The target is the bacterial small ribosomal subunit protein uS15: MHYFMSKKLVKSPYDTGSSEVQINIFTGRIQHITEHLKRHKKDLNSQKSLLTLVGKRRKLLKYIKNSNIEIYRNIIIKLEIRK

The starting binder is a nanobody of 123 residues: QVQLVETGGGLVQAGGSLRLSCAASGSISGIDAMGWFRQAPGKEREFVATIDLIVGYTYYADSVKGRFTISRDNGKNMVYLQMHSLKPEDTAIYYCAAINLGTPIGRESFRYWGQGTQVTVSS

Predicted starting complex, target first:
């Protein structure tokens, strides 16, 4: 039954690479909105968007930590370097 | 409902350049980012580059940083991968892919994939 193993057990881009890509996208959008809010502190819609993005990134990081600690460690190093 | 079509692959000598194009069609309003992955014979598919379609930020694999540039055409739903200083190890099938950030955690976020375009770099 090799085709079932190939379909399920072939390492998908999500588990190795797509989680890092999602974290990078969330981080870039968080940075973008954060810079916007420094100039537009009363923009309530952007404040809500920022909180939503921060929450989603935190949940994805927690998932990655529980699923693949090596990927998580690499992401955290990269996030701390980027500031 | 989203279709991705790659073009621009081919045979090039080491040190040469190629430009890949990816055309997106269909219900693209929910796509947050587009990018490129590649798969060499006998190897796992690996990330190459992505561009955020909302804020325009770009991200690259370390192996291509400084040599490849991803860009987009705002009006035509086109994403490009400009490749310079190509090496034999860049030989692969290059896939365009699109991501929706609304995908539940633990599910594949790259929902849409192109058929791939072959890039062959000879020494």
């Amino acid at each position: 039954m090799h085709y079932f193993m190939s379909k399920k057990l072939v390492k998908s881009p999500y588990d190795t690479g797509s989680s890092e890509v999602q974290i990078n996208i969330f981080t870039g959008r968080i940075q973008h909105i954060t810079e916007h809010l420094k100039r537009h502190k009363k923009d309530l819609n952007s404040q809500k968007s920022l909180l939503t993005l921060v929450g989603k990134r935190r949940k994805l990081l927690k998932y990655i930590k529980n699923s693949n600690i090596e990927i998580y460690r690499n992401i955290i190093i990269k996030l701390e370097i980027r500031k | 409902q989203v279709q991705l079509v790659e073009t621009g692959g081919g045979l090039v000598q080491a040190g040469g350049s190629l430009r890949l194009s990816c055309a997106a069609s269909g219900s693209i309003s929910g796509i947050d980012a587009m990018g490129w992955f590649r798969q060499a014979p006998g190897k796992e598919r690996e990330f190459v580059a992505t561009i955020d379609l909302i804020v325009g930020y770009t991200y690259y694999a370390d192996s291509v940083k400084g040599r490849f540039t991803i860009s987009r055409d705002n009006g035509k739903n086109m994403v490009y991968l400009q490749m310079h200083s190509l090496k034999p190890e860049d030989t692969a099938i290059y896939y365009c892919a699109a991501i929706n950030l609304g995908t539940p955690i633990g599910r594949e976020s790259f929902r849409y994939w192109g058929q791939g375009t072959q890039v062959t770099v000879s020494s």

The site is mostly helical. A stretch of the target from Ser18 to His32 presents hydrophobic Val21, Ile25 and Phe26, polar Gln22 and Asn24, and positively charged Arg29. Beside it lie a loop carrying Pro13 and Tyr14 and a helix carrying Lys59 and Tyr63.

All structures and rankings here are predictions of the interface, and none has been tested by experiment. Residues are numbered sequentially along each chain, not by an antibody scheme. Every variant makes substitutions in the nanobody and is compared with the template, the best design so far, which at first is the starting sequence.

What happens on changing aspartate 32 to glutamine, glutamate 108 to phenylalanine and phenylalanine 110 to glutamine?

Result: The variant ranks lower. In CDR1, Gln32 still hydrogen-bonds to the target's Arg29 but lacks the charge for a salt bridge. In CDR3, Phe108 trades the target's Tyr14 for Ser18 and Tyr63, while Gln110 gives up the old ring's packing on Ser18 and Val21. The pose shifts, and the lost charge and hydrophobic cover may both matter.

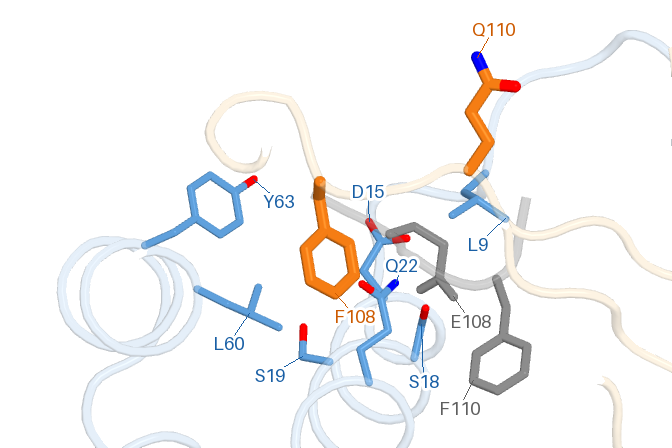
Glutamate 108 to phenylalanine and phenylalanine 110 to glutamine near target Ser18, Gln22 and Tyr63, with the old binder laid onto the new pose (old side chains gray, new orange, target blue). Here and below, any dashes link polar atoms that lie close in one sampled model; some don't hold up in repeat predictions, and the text doesn't count them.

How about aspartate 32 to tryptophan, threonine 50 to leucine and aspartate 52 to tyrosine?

Result: The modelled interaction gets far weaker, and no reliable pose emerges. In the template, Asp32 and CDR2's Asp52 form salt bridges with the target's Arg29, and Thr50 rests on its Val21. Large neutral rings remove the charge pairing and probably crowd the arginine.

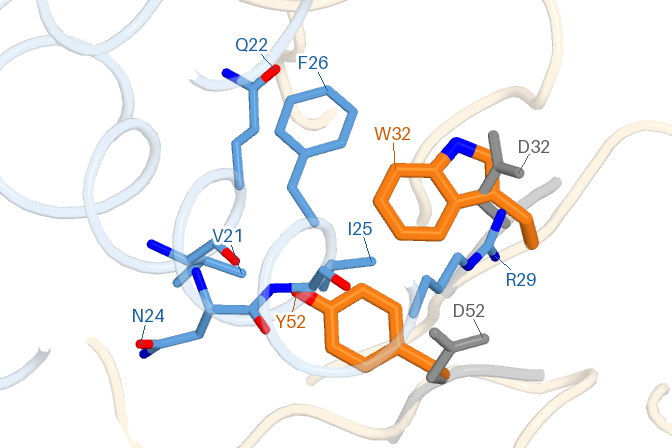
Aspartate 52 to tyrosine and aspartate 32 to tryptophan, laid onto the template's pose near target Ile25 and Arg29.

What comes of isoleucine 105 to proline, arginine 107 to alanine and serine 109 to proline, all in CDR3?

Result: The ranking is about level, so the template stays. Pro105 keeps the packing on the target's Lys59 and Tyr63 and adds Leu60. Pro109 cannot donate serine's hydrogen bond to the target's Gln22, but lies against it and Ser18. Neither residue at 107 makes steady contact. As the pose shifts, framework Glu44 loses its salt bridge to the target's Lys11, so gains and losses may cancel.

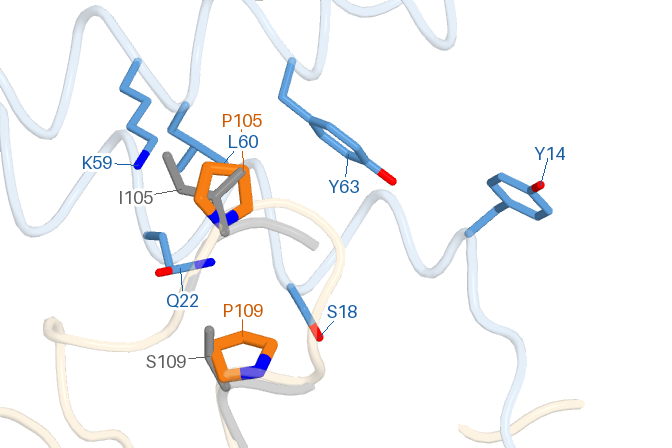
Isoleucine 105 to proline and serine 109 to proline, with target Ser18, Gln22, Lys59, Leu60 and Tyr63.

What follows from aspartate 32 to tyrosine, isoleucine 54 to glutamine and phenylalanine 110 to tyrosine?

Result: This variant ranks far lower and cannot be placed with confidence. Asp32 and Ile54 both meet the target's Arg29 in the template, and Phe110 covers its Val21. Tyr32 removes a complementary charge, while Tyr110 brings a hydroxyl toward a hydrophobic spot, but their effects cannot be separated.

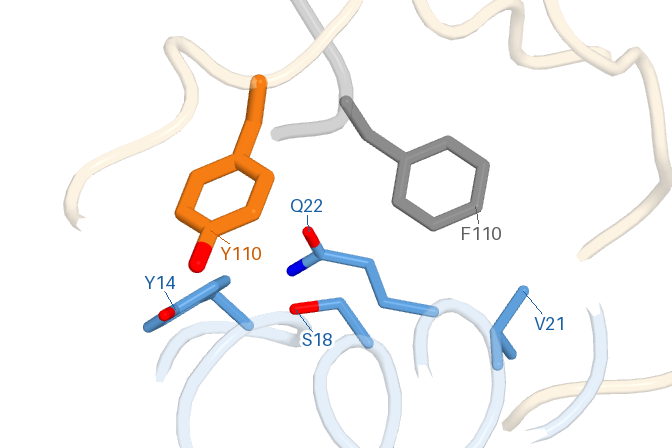
Phenylalanine 110 to tyrosine, laid onto the template's pose beside target Ser18 and Val21.

How does the design respond to valine 55 to proline, isoleucine 105 to leucine and glycine 106 to glutamate?

Result: The modelled interaction becomes much weaker, with no dependable pose. The template's Val55 sits against the target's Arg29 and His32, Ile105 meets Lys59 and Tyr63, and Gly106 only grazes Tyr63. Proline restricts the backbone and glycine frees it, so altered loop shapes are a possible cause.

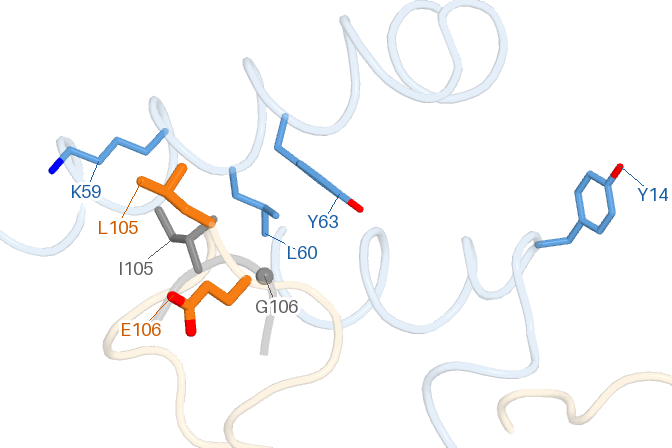
Isoleucine 105 to leucine and glycine 106 to glutamate near target Lys59, Leu60 and Tyr63.

What about isoleucine 54 to tryptophan, tyrosine 59 to serine and glycine 106 to leucine?

Result: It ranks lower. Trp54 reaches the target's Ile33 as well as Arg29, and Leu106 settles against Tyr63. However, Ser59 is too short to reproduce tyrosine's hydrogen bond to the backbone of the target's Asn24 or its packing on Ile25. The pose moves, and the new peripheral contacts apparently fail to cover the central losses.

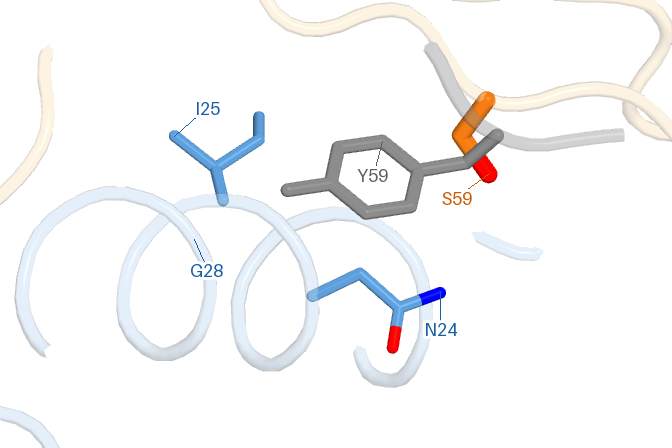
Tyrosine 59 to serine beside target Asn24, Ile25 and Gly28.

What is the effect of glycine 102 to aspartate with serine 109 to proline?

Result: The variant ranks higher and becomes the template, carrying both substitutions forward. Gly102 had no steady partner, whereas Asp102 forms a salt bridge with the target's Lys56. Pro109 again lies on Ser18 and Gln22, and the nanobody's Leu101 moves from Gln22 to Arg29. Charge pairing and a stiffer CDR3 could each contribute.

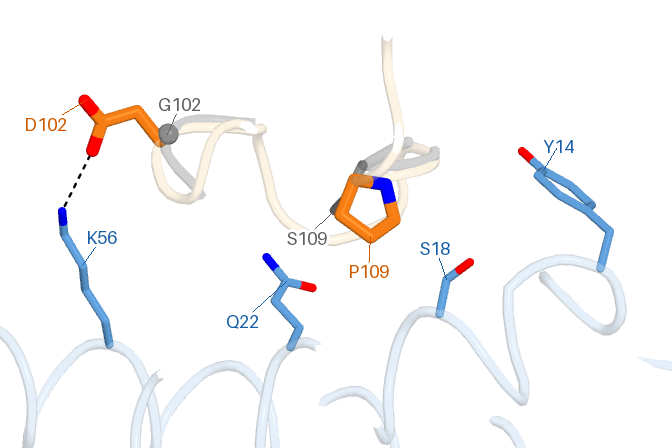
Serine 109 to proline and glycine 102 to aspartate, with target Ser18, Gln22 and Lys56.

On this template, how do aspartate 52 to threonine, isoleucine 54 to phenylalanine and leucine 101 to phenylalanine fare?

Result: The design ranks far lower, and its pose is unresolved. All three original residues touch the target's Arg29, with Leu101 also covering Ile25 and Phe26. Threonine cannot replace the salt bridge, and the added rings may not fit around the arginine.

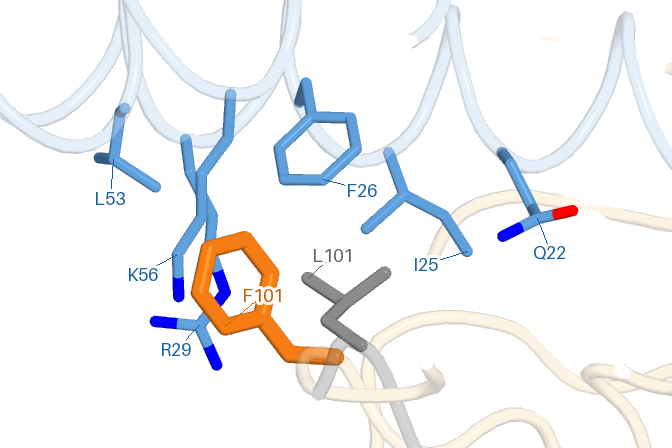
Leucine 101 to phenylalanine near target Ile25, Phe26 and Arg29.

What happens with valine 55 to threonine and isoleucine 105 to proline?

Result: The modelled interaction is essentially unchanged, and neither substitution is kept. Threonine resembles valine in shape and preserves its contacts with the target's Arg29 and His32. Pro105, like the isoleucine, rests on Lys59, Leu60 and Tyr63. Both positions seem to accept a compact alternative.

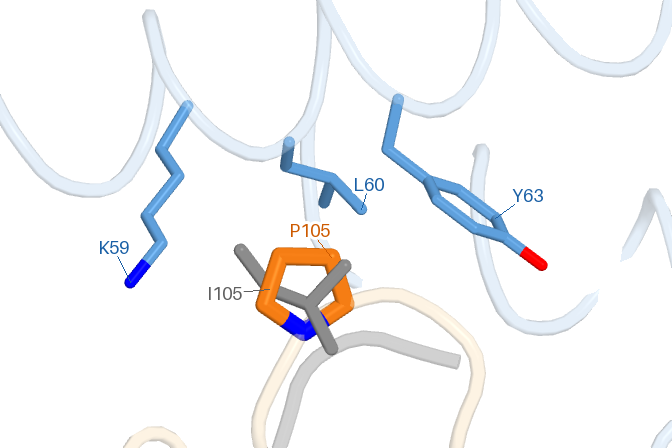
Isoleucine 105 to proline against target Lys59, Leu60 and Tyr63.

Where do aspartate 52 to asparagine and isoleucine 54 to valine leave the design?

Result: It ranks far lower. Val54 still lies against the target's Arg29, but Asn52 loses the salt bridge and only brushes it. The nanobody's Asp32 also loses its backbone hydrogen bond and packing there, and Tyr59 switches its hydrogen bond from the target's Asn24 to Glu20. Since asparagine is nearly aspartate's shape, the missing charge is the likeliest cause, though it is not changed alone.

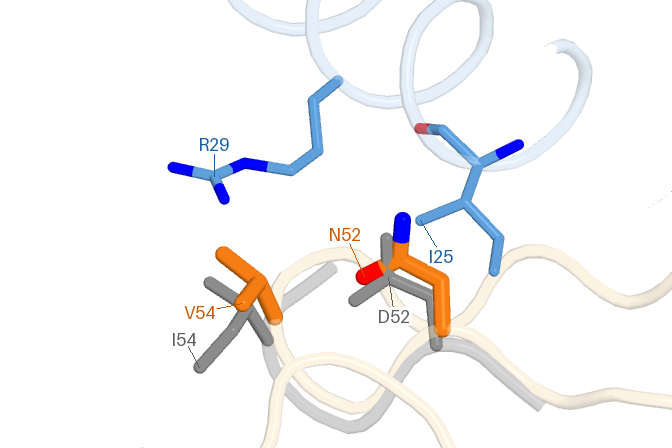
Aspartate 52 to asparagine and isoleucine 54 to valine, with target Ile25 and Arg29.

What do aspartate 32 to valine and phenylalanine 110 to isoleucine do?

Result: The modelled interaction gets weaker. Val32 has no charge to offer and hardly reaches the target's Arg29. Ile110 loses Val21 and only skims Ser18. The nanobody's Ile99 picks up Val21, but Thr50 lets go of it and Tyr59 slips off Ile25, which suggests a looser fit along the helix.

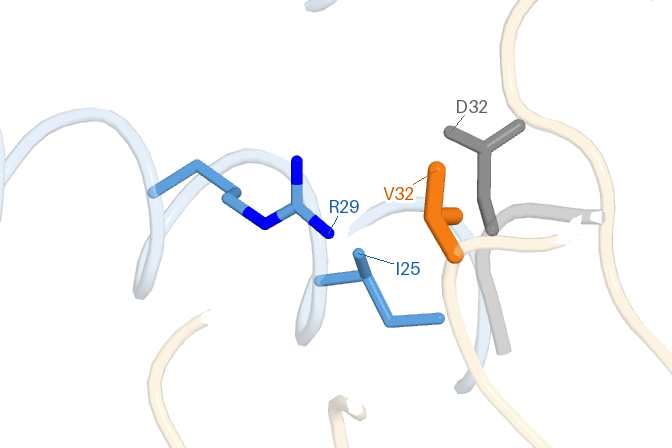
Aspartate 32 to valine beside target Ile25 and Arg29.

How do isoleucine 54 to glutamate, isoleucine 99 to methionine and arginine 107 to valine turn out?

Result: The modelled interaction gets stronger, and all three enter the template. Glu54 adds a salt bridge to the target's Arg29. Flexible Met99 lies across Val21 and Gln22, where isoleucine met Gln22 and Ile25, and Val107 lightly touches Pro13 and Tyr14. Framework Phe47 also gains a backbone-to-backbone hydrogen bond with the target's Thr16. No single substitution can be credited.

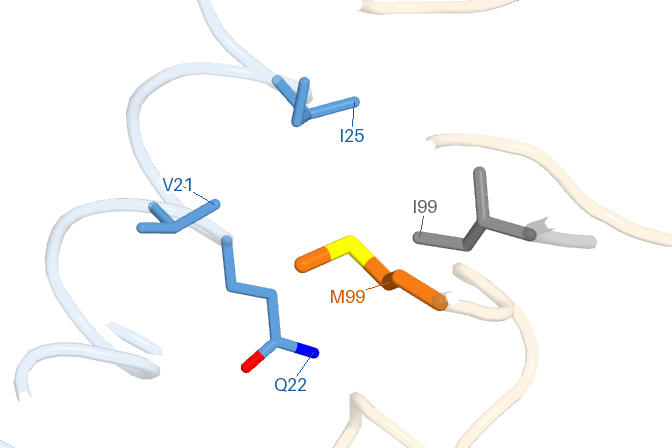
Isoleucine 99 to methionine near target Val21, Gln22 and Ile25.

What results from phenylalanine 110 to isoleucine with tyrosine 112 to phenylalanine?

Result: This pair ranks lower. Ile110 sits on the target's Ser18 instead of Val21, and the backbone bond between framework Phe47 and the target's Thr16 disappears. Position 112 has no steady contact either way. That points to the ring at 110, whose reach a shorter, branched side chain seems unable to match.

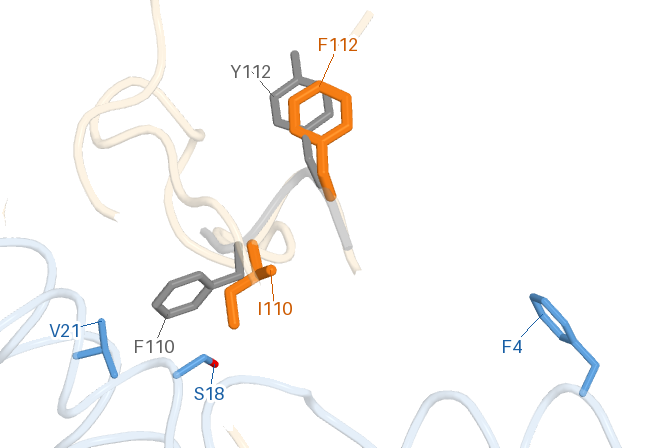
Phenylalanine 110 to isoleucine and tyrosine 112 to phenylalanine, with target Phe4, Ser18 and Val21.

What if glutamate 54 to isoleucine, a reversal, is paired with asparagine 100 to threonine?

Result: The ranking holds about even, and the template is retained. Ile54 packs against the target's Arg29 without a salt bridge, and position 100 remains without a steady partner. The nanobody's Asp102 also loses its link to the target's Lys56. These charge pairs therefore appear dispensable here, which cautions against attributing the earlier gains to them alone.

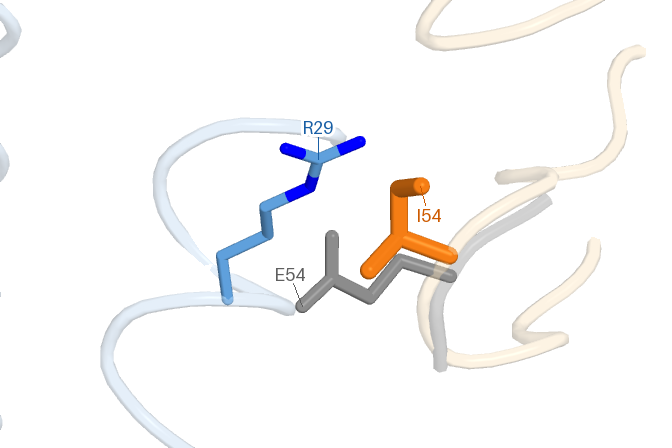
Glutamate 54 to isoleucine beside target Arg29.

What follows from alanine 33 to glutamate, tyrosine 57 to lysine and tyrosine 59 to glutamate?

Result: The variant ranks far lower, with no trustworthy pose. The template's Ala33 and Tyr59 lie on the target's Ile25, and Tyr57 covers Gly28 and His32. The substitutions probably put charges against a largely uncharged surface, while removing rings suited to lying along a helix.

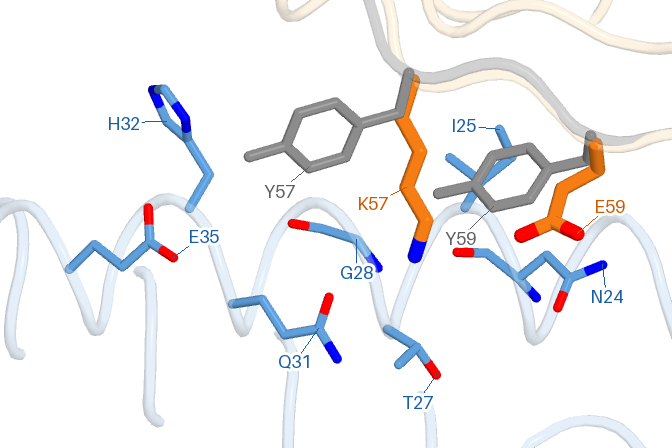
Tyrosine 59 to glutamate and tyrosine 57 to lysine, laid onto the template's pose near target Asn24, Ile25, Gly28 and His32.

How about aspartate 32 to serine, tyrosine 57 to valine and tyrosine 112 to glutamate?

Result: The modelled interaction weakens. Ser32 keeps the backbone hydrogen bond with the target's Arg29 but loses the salt bridge and packing. Val57 falls short of Gly28 and His32, and Glu112 finds no steady partner. The losses at 32 and 57 may both count.

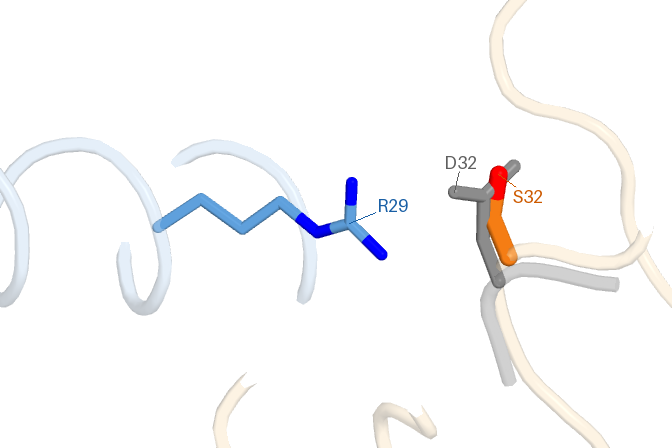
Aspartate 32 to serine beside target Arg29.

What does aspartate 32 to serine do together with leucine 101 to glycine?

Result: It ranks lower, leaving the template in place. Ser32 again keeps only the backbone bond to the target's Arg29. Glycine has no side chain to replace leucine's packing on Ile25, Phe26 and Arg29, and the salt bridge from Asp102 to the target's Lys56 goes too. The nanobody's Met99 shifts onto Ile25, apparently without making up the difference.

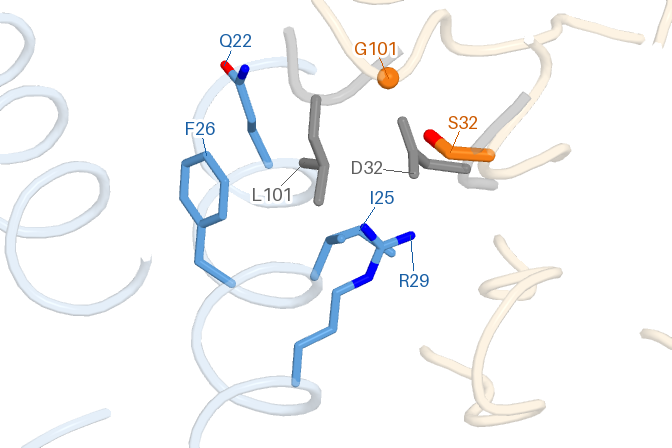
Leucine 101 to glycine and aspartate 32 to serine near target Ile25, Phe26 and Arg29.

The best design overall ranks far higher than the start and has a confidently predicted interface. It carries isoleucine 54 to glutamate, isoleucine 99 to methionine, glycine 102 to aspartate, arginine 107 to valine and serine 109 to proline.

Its sequence is: QVQLVETGGGLVQAGGSLRLSCAASGSISGIDAMGWFRQAPGKEREFVATIDLEVGYTYYADSVKGRFTISRDNGKNMVYLQMHSLKPEDTAIYYCAAMNLDTPIGVEPFRYWGQGTQVTVSS

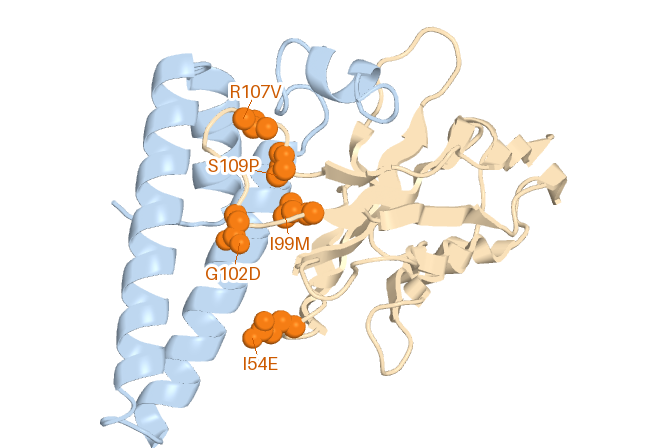
The whole final complex, with the target pale blue, the nanobody pale orange and side chains that differ from the start as orange spheres.

What does this target want from a binder?

The predictions favor negative charge around the target's Arg29, supplied by the nanobody's Asp32 and Asp52. Every variant replacing either ranks lower, always with other substitutions, and those replacing Asp52 rank far lower. Position 54 can be acidic or aliphatic, and the pairing of Asp102 with the target's Lys56 seems optional.

Along the helix, the models favor hydrophobic and aromatic cover. The nanobody's Phe110 and Met99 meet the target's Val21, Leu101 spans Ile25 and Phe26, Tyr59 engages Asn24 and Ile25, and Tyr57 lies over Gly28 and His32. Compact side chains suit the edges, with proline accepted at 105 and 109 and threonine at 55.

The predictions argue against neutralizing Asp32 or Asp52, crowding the target's Arg29 with rings, placing charges against its Ile25, or shrinking the nanobody's side chains at 57, 59, 101 and 110.